Designing a minibinder against a TIM barrel protein

The target is a TIM barrel protein from Pseudarthrobacter psychrotolerans, possibly a single domain of it, and the starting design is a 68-residue minibinder.

Target sequence: MFGYYSTPDICLDTGHLQIGGTDPLELVREFASRVGHAHLKDVNADLAGQVGRGECGFTDGVKAGMFVPLGQGDCRIAEIVAELQTVKYAGWYVMEQDTILSAEPEGEGPAGDVRASADFLLGL

Starting design: QELERIREALRKAKSKEEKRKIIAEALKKLPFYGRSPGKRMSIKLGINKANNEYVLFMTEEEFEKAYQ

Predicted complex (target, then binder):
């Protein structure tokens, strides 16, 4: 089995779309039936906008908390998943939590954020 | 391998609560490669809701290998 990235279908990346200035929900509403792979990231829209406009670097955005658990940002992930379900999307939802640590985290650290995102997606 | 055992357990789980518990326990066991200060870390979970399949992985290579 080889890469879904080699098909003519769209690889939906909600976080990169938002950073690039594209509303991921509006794109899905138009092209849902062409989505072959969904890479779900949620972001703070203000920070994503700053990065997309070149006002700060991508790494600076990550350090500032641009990536957040699914459902806690501005990409409207629940609505995106609902649109894909409407067209009977049968592909993968791949969630990813990016972070930069300055020290060993107390408690769960990034694993807690991944668990929160998984709980959110499982609930949809 | 441990990831394959987790995947199989997730396929067999009948409820969202069971799946959530399996994922939570798996995340406690995963080494957090790239935990060096200043390094970016990524943790990934692939979910296919249509066929009730789950993959927990730490690198993009592991994901591609599972689903190429």
């Amino acid at each position: 089995m080889f890469g879904y990235y080699s098909t003519p279908d769209i690889c939906l990346d909600t976080g990169h779309l938002q950073i690039g200035g594209t509303d991921p929900l509006e794109l899905v509403r138009e092209f849902a039936s062409r989505v072959g792979h969904a890479h779900l990231k949620d972001v703070n829209a203000d920070l994503a906008g700053q990065v997309g406009r070149g006002e700060c670097g991508f790494t600076d955005g990550v350090k500032a908390g641009m990536f957040v658990p699914l459902g806690q940002g501005d990409c409207r992930i629940a609505e995106i998943v609902a649109e894909l379900q409407t067209v009977k999307y049968a592909g993968w939802y791949v969630m990813e939590q990016d972070t930069i640590l300055s020290a060993e985290p107390e408690g769960e650290g990034p694993a807690g954020d991944v668990r929160a995102s998984a709980d959110f997606l499982l609930g949809l | 391998q441990e990831l394959e055992r987790i995947r199989e357990a997730l396929r067999k789980a009948k409820s969202k609560e069971e799946k959530r518990k399996i994922i939570a326990e798996a995340l406690k066991k995963l080494p957090f490669y790239g935990r060096s200060p200043g390094k970016r870390m990524s943790i990934k979970l692939g979910i296919n809701k249509a066929n009730n399949e789950y993959v927990l992985f730490m690198t993009e290579e592991e994901f591609e290998k599972a689903y190429q």

The binder's first strand pairs with the target's backbone from Tyr93 to Thr99. Its second helix lies against the target helix running from Ala111 to Leu122, while its second strand and third helix reach the target's Trp92. All structures and binding changes here come from a computer model judging predicted interfaces, and none is measured.

A script picks the mutations, always in the binder. Each mutant is built on and compared with the working design, the best so far, which stays in place unless a mutant beats it.

What happens with p.Leu27Met + p.Ala50Leu + p.Tyr67Leu? The original residues rest on the target's Ala111, Val114 and Arg115, its Ala90, and its Trp92, respectively. The mutant is predicted to diminish binding. The model cannot place it reliably, and with three separate patches altered, no single mutation can be blamed.

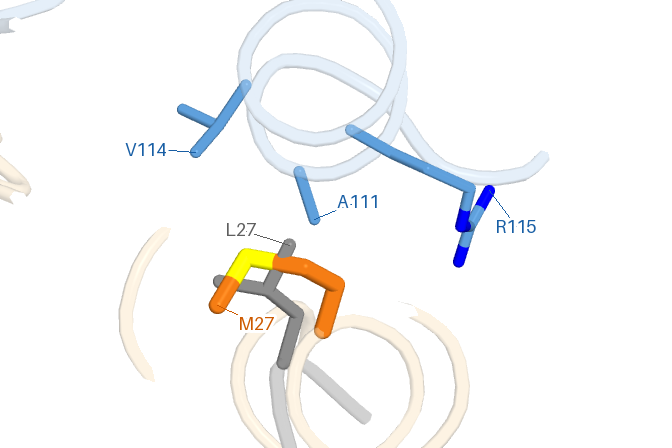
Close-up of p.Leu27Met by the target's Ala111, Val114 and Arg115, with the old side chain gray, the new one orange and target residues blue. Dashes in these pictures mark polar contacts in a single prediction; only those that persist from model to model count as bonds in the text.

How does p.Lys44Val fare, replacing a strand lysine that leans on the target's Glu96? Predicted binding is essentially unchanged, so the starting design stays. Valine keeps that contact, and the binder's Arg40 gains a salt bridge to the target's Asp98, while contacts near the target's Leu121 and Leu122 reshuffle. A positive charge seems dispensable at position 44.

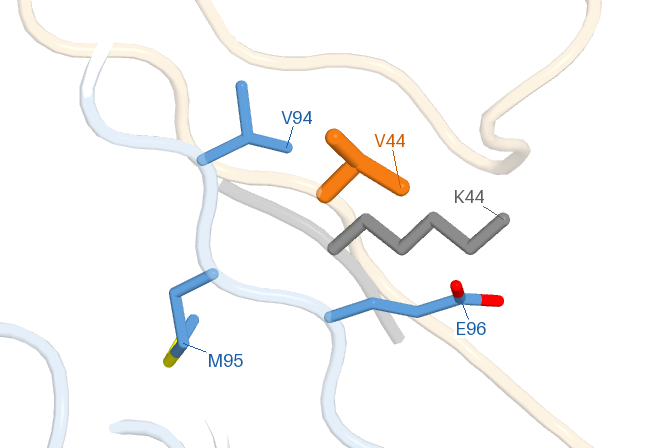
Close-up of p.Lys44Val with the target's Val94, Met95 and Glu96.

What does p.Gly38Phe do to a loop glycine whose backbone hydrogen-bonds to that of the target's Leu101? It is predicted to diminish binding, and no dependable complex emerges. The loop may need a backbone shape that glycine adopts easily, or may lack room for a ring.

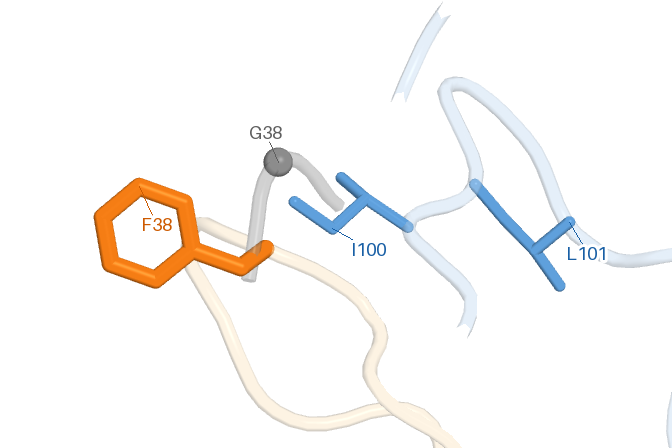
Close-up of p.Gly38Phe with the target's Ile100 and Leu101.

What comes of p.Arg7Asn + p.Phe32Pro + p.Lys44Val? Arg7 has no lasting contact with the target, Phe32 touches its Ala111, and Lys44 its Glu96. The combination is predicted to boost binding and becomes the working design. Neither Asn7 nor Pro32 steadily touches the target, Val44 stays on Glu96, and the salt bridge from the binder's Arg40 to the target's Asp98 appears again. Since valine alone was neutral, the other mutations probably contribute, perhaps by proline stiffening the loop, but the contacts do not settle it.

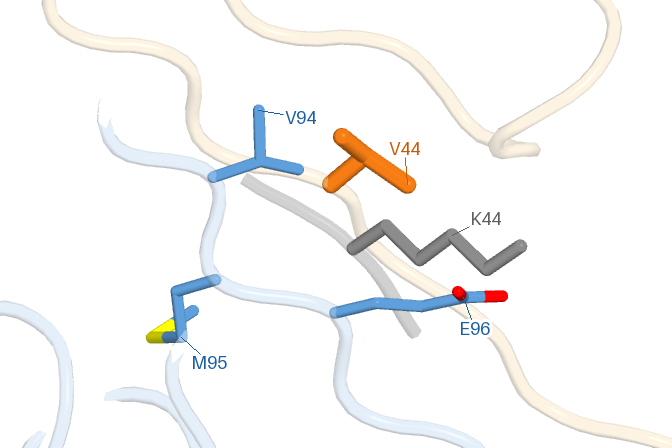
Close-up of p.Lys44Val with the target's Val94, Met95 and Glu96.

How does the first strand respond to p.Gly46Glu + p.Ile47Asp? Gly46 only grazes the target's Trp92 and Tyr93, while Ile47 pairs with the backbone of Tyr93 and nestles against the target's Leu121 and Leu122. The pair is predicted to diminish binding sharply, leaving no credible pose. Burying an aspartate among leucines is likely costly, and the glutamate may add crowding.

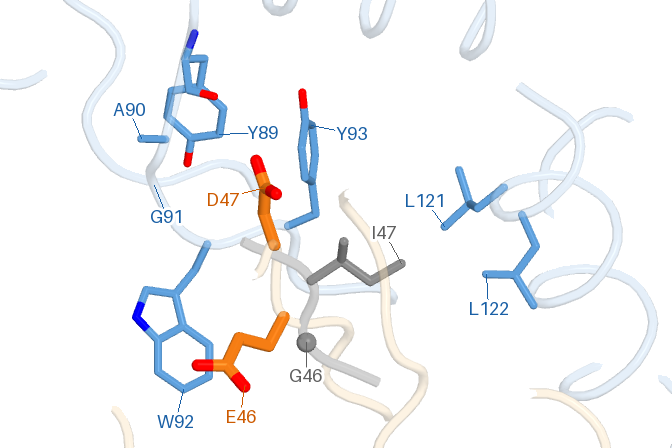
Close-up of p.Ile47Asp and p.Gly46Glu with the target's Tyr89 to Tyr93, Leu121 and Leu122.

What about p.Arg20Ile + p.Met41Arg + p.Ile43Phe? Arg20 touches the target's Leu122. Met41 pairs with its Thr99 and lies against Thr99, Leu101 and Pro110, and Ile43 pairs with its Gln97 and touches Val114. Together the mutations are predicted to diminish binding. Ile20 stays on Leu122, and Arg41 keeps only the backbone bond. Phe43 presses on Gln97 and Val114 but loses its backbone bond, suggesting that the ring disturbs strand pairing, though it is not tested alone.

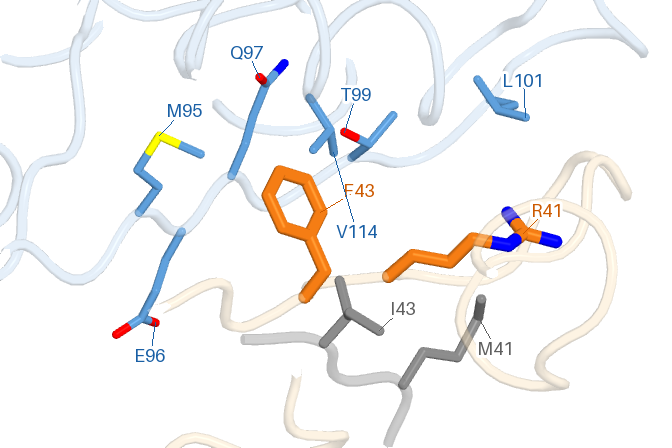
Close-up of p.Met41Arg and p.Ile43Phe, the old binder laid onto the new pose, with the target's Met95, Glu96, Gln97, Thr99, Leu101 and Val114.

Where does p.Leu45Val + p.Lys49Arg + p.Tyr67Phe lead? Leu45 pairs with the target's Met95 and sits against Met95 and Ala118. Lys49 meets the target's Tyr93 and the backbone of Leu124, and Tyr67 its Trp92. These conservative swaps are predicted to diminish binding. Arg49 and Phe67 preserve the old contacts, but Val45 no longer reaches Ala118. A gap between the target's strand and helix is a plausible cause.

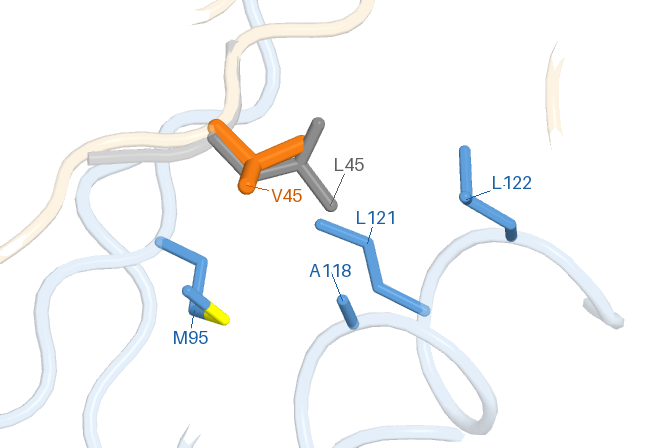
Close-up of p.Leu45Val with the target's Met95, Ala118, Leu121 and Leu122.

What is the effect of p.Ile23Ala, in the second helix, where isoleucine now rests on the target's Leu122? This lone mutation is predicted to diminish binding severely, and the binder's position becomes uncertain. Alanine probably leaves a hydrophobic cavity, at the interface or within the binder's own fold.

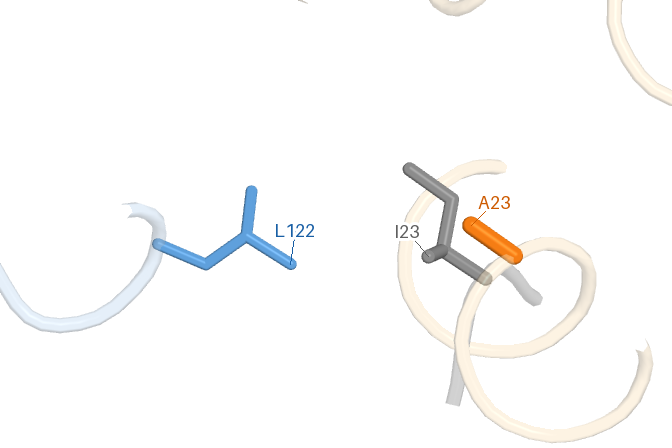
Close-up of p.Ile23Ala with the target's Leu122.

What follows from p.Asn48Asp + p.Glu60Lys? Asn48 hydrogen-bonds to the backbone of the target's Ala90 and touches Trp92. Glu60 hydrogen-bonds to the target's His39 and sits near the similarly charged Glu96. The mutant is predicted to diminish binding greatly, with no trustworthy pose to inspect. Aspartate cannot donate a hydrogen bond as asparagine does, which may matter, although the charge reversal could also contribute.

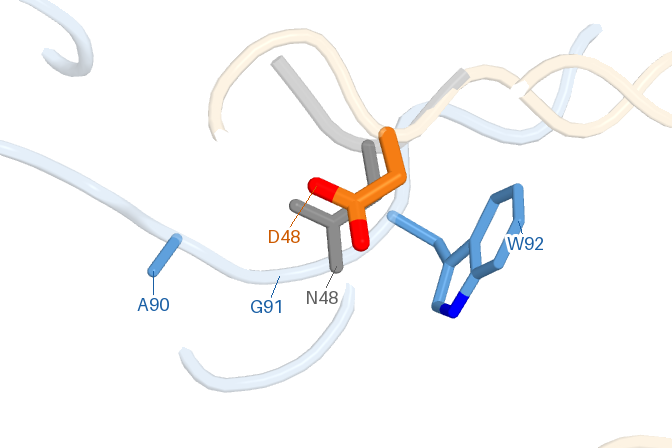
Close-up of p.Asn48Asp with the target's Ala90, Gly91 and Trp92.

And p.Asn48Leu + p.Ala50Arg, which changes the same asparagine along with the alanine lying on the target's Ala90? This pair is predicted to diminish binding. Leu48 settles against the target's Gly91 and Trp92 without the hydrogen bond, Arg50 hardly reaches Ala90, and the binder's Ile47 loses the target's Leu122. Both replacements of Asn48 remove a side-chain donor, which hints at its value, though neither comes alone.

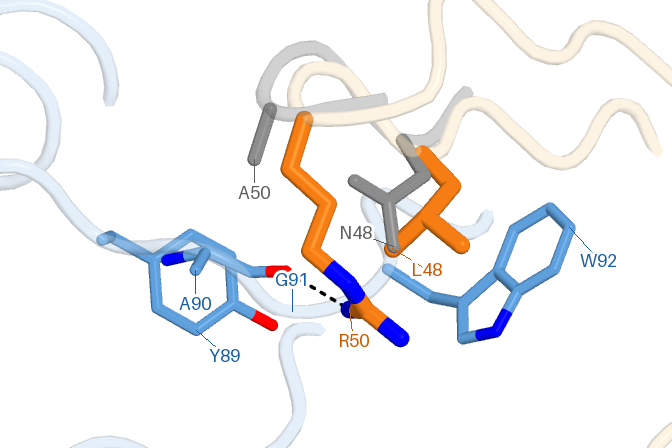
Close-up of p.Asn48Leu and p.Ala50Arg with the target's Tyr89 to Trp92.

What results from p.Arg20Met + p.Met41Leu + p.Glu60Arg? The outgoing residues touch the target's Leu122, its Thr99, Leu101 and Pro110, and its His39, respectively. Predicted binding holds about level, and the mutations are not kept. Met20 adds the target's Ala118, Leu41 retains the backbone bond and Pro110, and the binder's Leu45 trades Ala118 for Val114. Arg60 keeps His39 and forms a salt bridge with the target's Asp13, but approaches its positive Lys41. Gains and losses may cancel. Position 60 can apparently carry a positive charge, which casts more suspicion on the earlier Asp48.

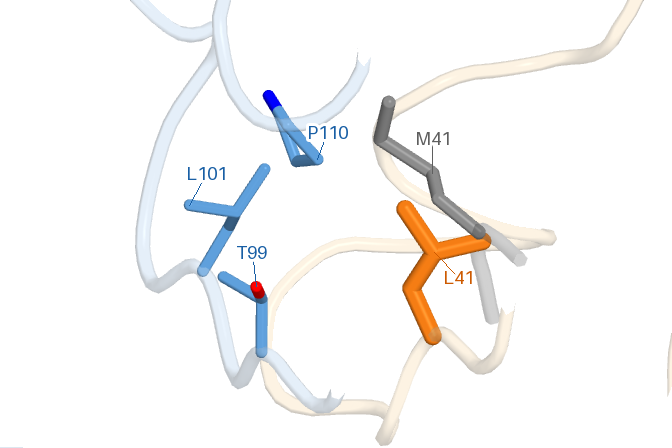
Close-up of p.Met41Leu with the target's Thr99, Leu101 and Pro110.

How does p.Phe63Met turn out, given that this third-helix ring lies on the target's His37, Trp92 and Val94? It is predicted to diminish binding steeply, and the model finds no convincing placement. Methionine is also hydrophobic, so the patch seems to need the breadth and rigidity of a ring.

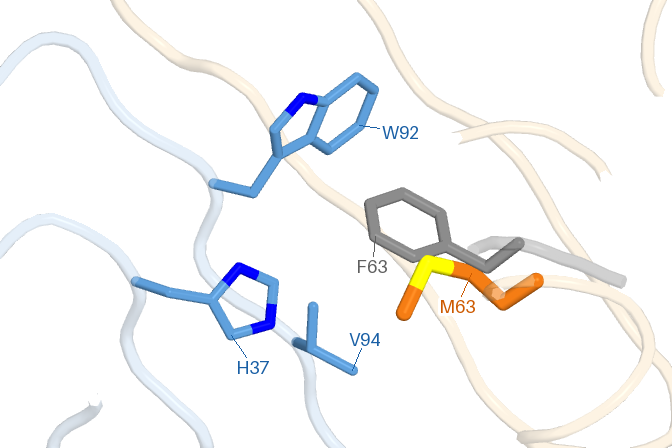
Close-up of p.Phe63Met with the target's His37, Trp92 and Val94.

What does p.Leu45Tyr + p.Gly46Met + p.Ile47Tyr bring? Leu45 and Ile47 pair with the target's strand and contact its Met95, Ala118, Leu121 and Leu122, while Gly46 skims its Trp92 and Tyr93. The trio is predicted to diminish binding drastically. No reliable structure results, but three larger neighbors probably overfill the space and pry the strands apart.

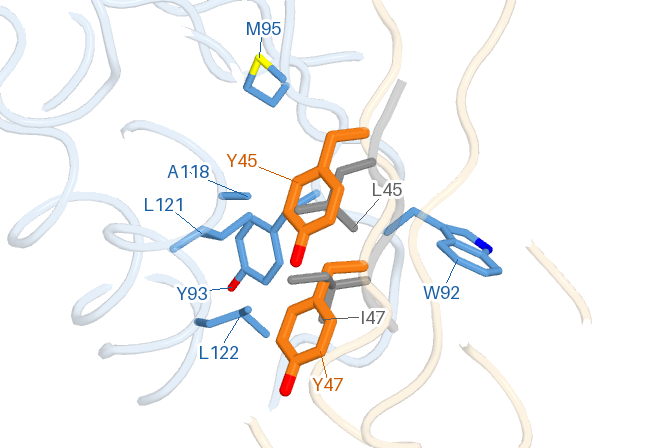
Close-up of p.Leu45Tyr and p.Ile47Tyr with the target's Trp92, Tyr93, Met95, Ala118, Leu121 and Leu122.

What happens when p.Pro37Tyr replaces a loop proline touching the target's Ser102? The prediction barely moves, and the working design stands. Tyrosine finds no stable partner on the target, so the proline's contact probably contributes little.

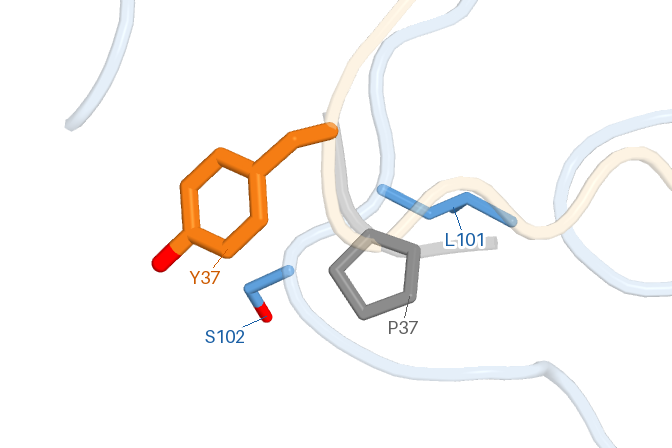
Close-up of p.Pro37Tyr with the target's Leu101 and Ser102.

How about p.Met41Glu + p.Asn51Arg? Met41 pairs with the target's Thr99 and touches Thr99, Leu101 and Pro110, whereas Asn51 has no regular partner. The pair is predicted to boost binding, and both mutations join the working design. Glu41 keeps only the backbone bond, and Arg51 brushes the target's Trp92. The binder's Arg20, Tyr33 and Pro37 pick up the target's Asp119, Thr99 and Glu104, respectively. The loop may settle better, though neither mutation can take the credit alone. Lost packing at position 41 now looks a poor explanation for the earlier Arg41 mutant.

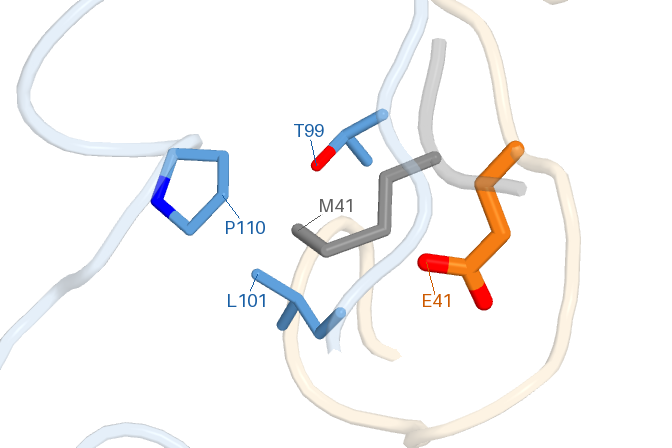
Close-up of p.Met41Glu with the target's Thr99, Leu101 and Pro110.

What does p.Tyr54Ala do in the second strand, where tyrosine leans on the target's Leu122? It is predicted to boost binding and is carried forward. Ala54 makes no lasting contact, but the binder's Lys49 gains the target's Leu124 and a hydrogen bond to the backbone of Leu121. The binder's Tyr33 now hydrogen-bonds to the target's Thr99. Removing the ring may let the binder seat itself more comfortably.

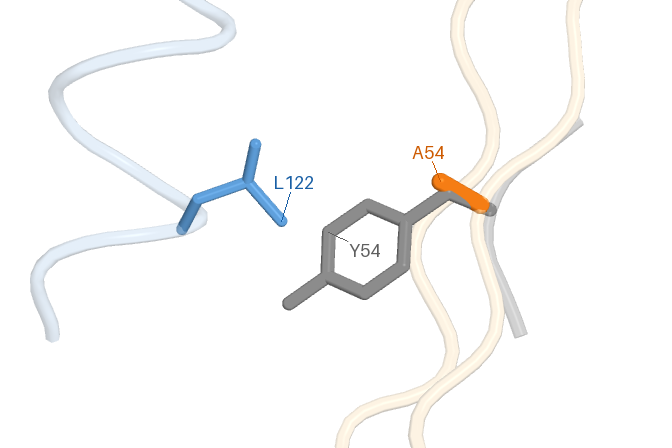
Close-up of p.Tyr54Ala with the target's Leu122.

How does p.Leu27Glu fare, where leucine lies on the target's Val114 and Arg115? The mutation is predicted to diminish binding. Glu27 touches Ala111 and Val114 but forms no salt bridge with Arg115, and the binder's Tyr33 loses its hydrogen bonds to the target's Gln97 and Thr99. A charge on this largely nonpolar patch probably unsettles the adjoining loop.

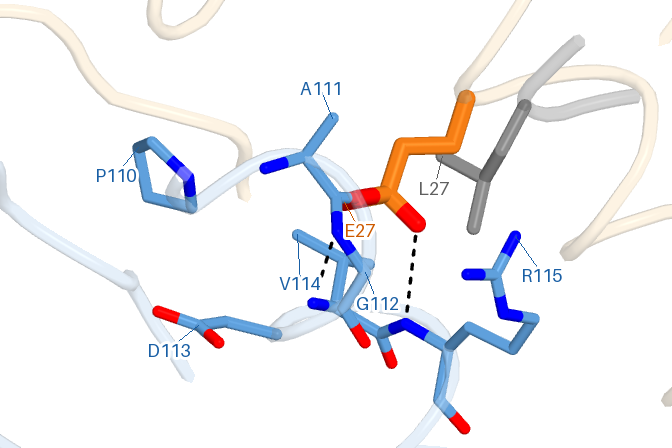
Close-up of p.Leu27Glu with the target's Pro110 to Arg115.

The best design overall carries p.Arg7Asn + p.Phe32Pro + p.Met41Glu + p.Lys44Val + p.Asn51Arg + p.Tyr54Ala. It is predicted to bind far better than the starting design, with a confidently modelled interface.

Final design: QELERINEALRKAKSKEEKRKIIAEALKKLPPYGRSPGKRESIVLGINKARNEAVLFMTEEEFEKAYQ

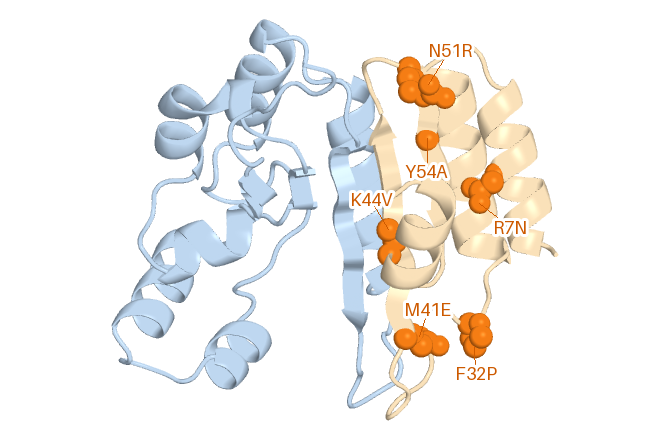
The whole final complex, with the target pale blue, the binder pale orange and side chains that differ from the start as orange spheres.

So what does this target want from a binder? The predictions favor a strand whose backbone at positions 41, 43, 45 and 47 pairs with the target's Thr99, Gln97, Met95 and Tyr93. Medium-sized aliphatic side chains, Ile43, Leu45 and Ile47, fill the space toward the target's helix, which the binder's Ile23 and Leu27 also cover. Phe63 supplies a ring for the target's Trp92 and Val94, and Asn48 a hydrogen bond to its Ala90. In the loop, the predictions favor Gly38, and the final model has the binder's Tyr33 hydrogen-bonded to the target's Gln97 and Thr99 and its Arg35 salt-bridged to the target's Glu104. Binder positions 37, 41 and 44 appear tolerant, and 54 does better with alanine than tyrosine.

The predictions argue against shrinking the binder's Ile23, removing the ring at 63, adding one at 38 or placing an acid at 27. Less certainly, because those mutations came in groups, they disfavor aromatics at 43, 45 and 47, a shorter residue at 45, a charge at 47 and replacing Asn48.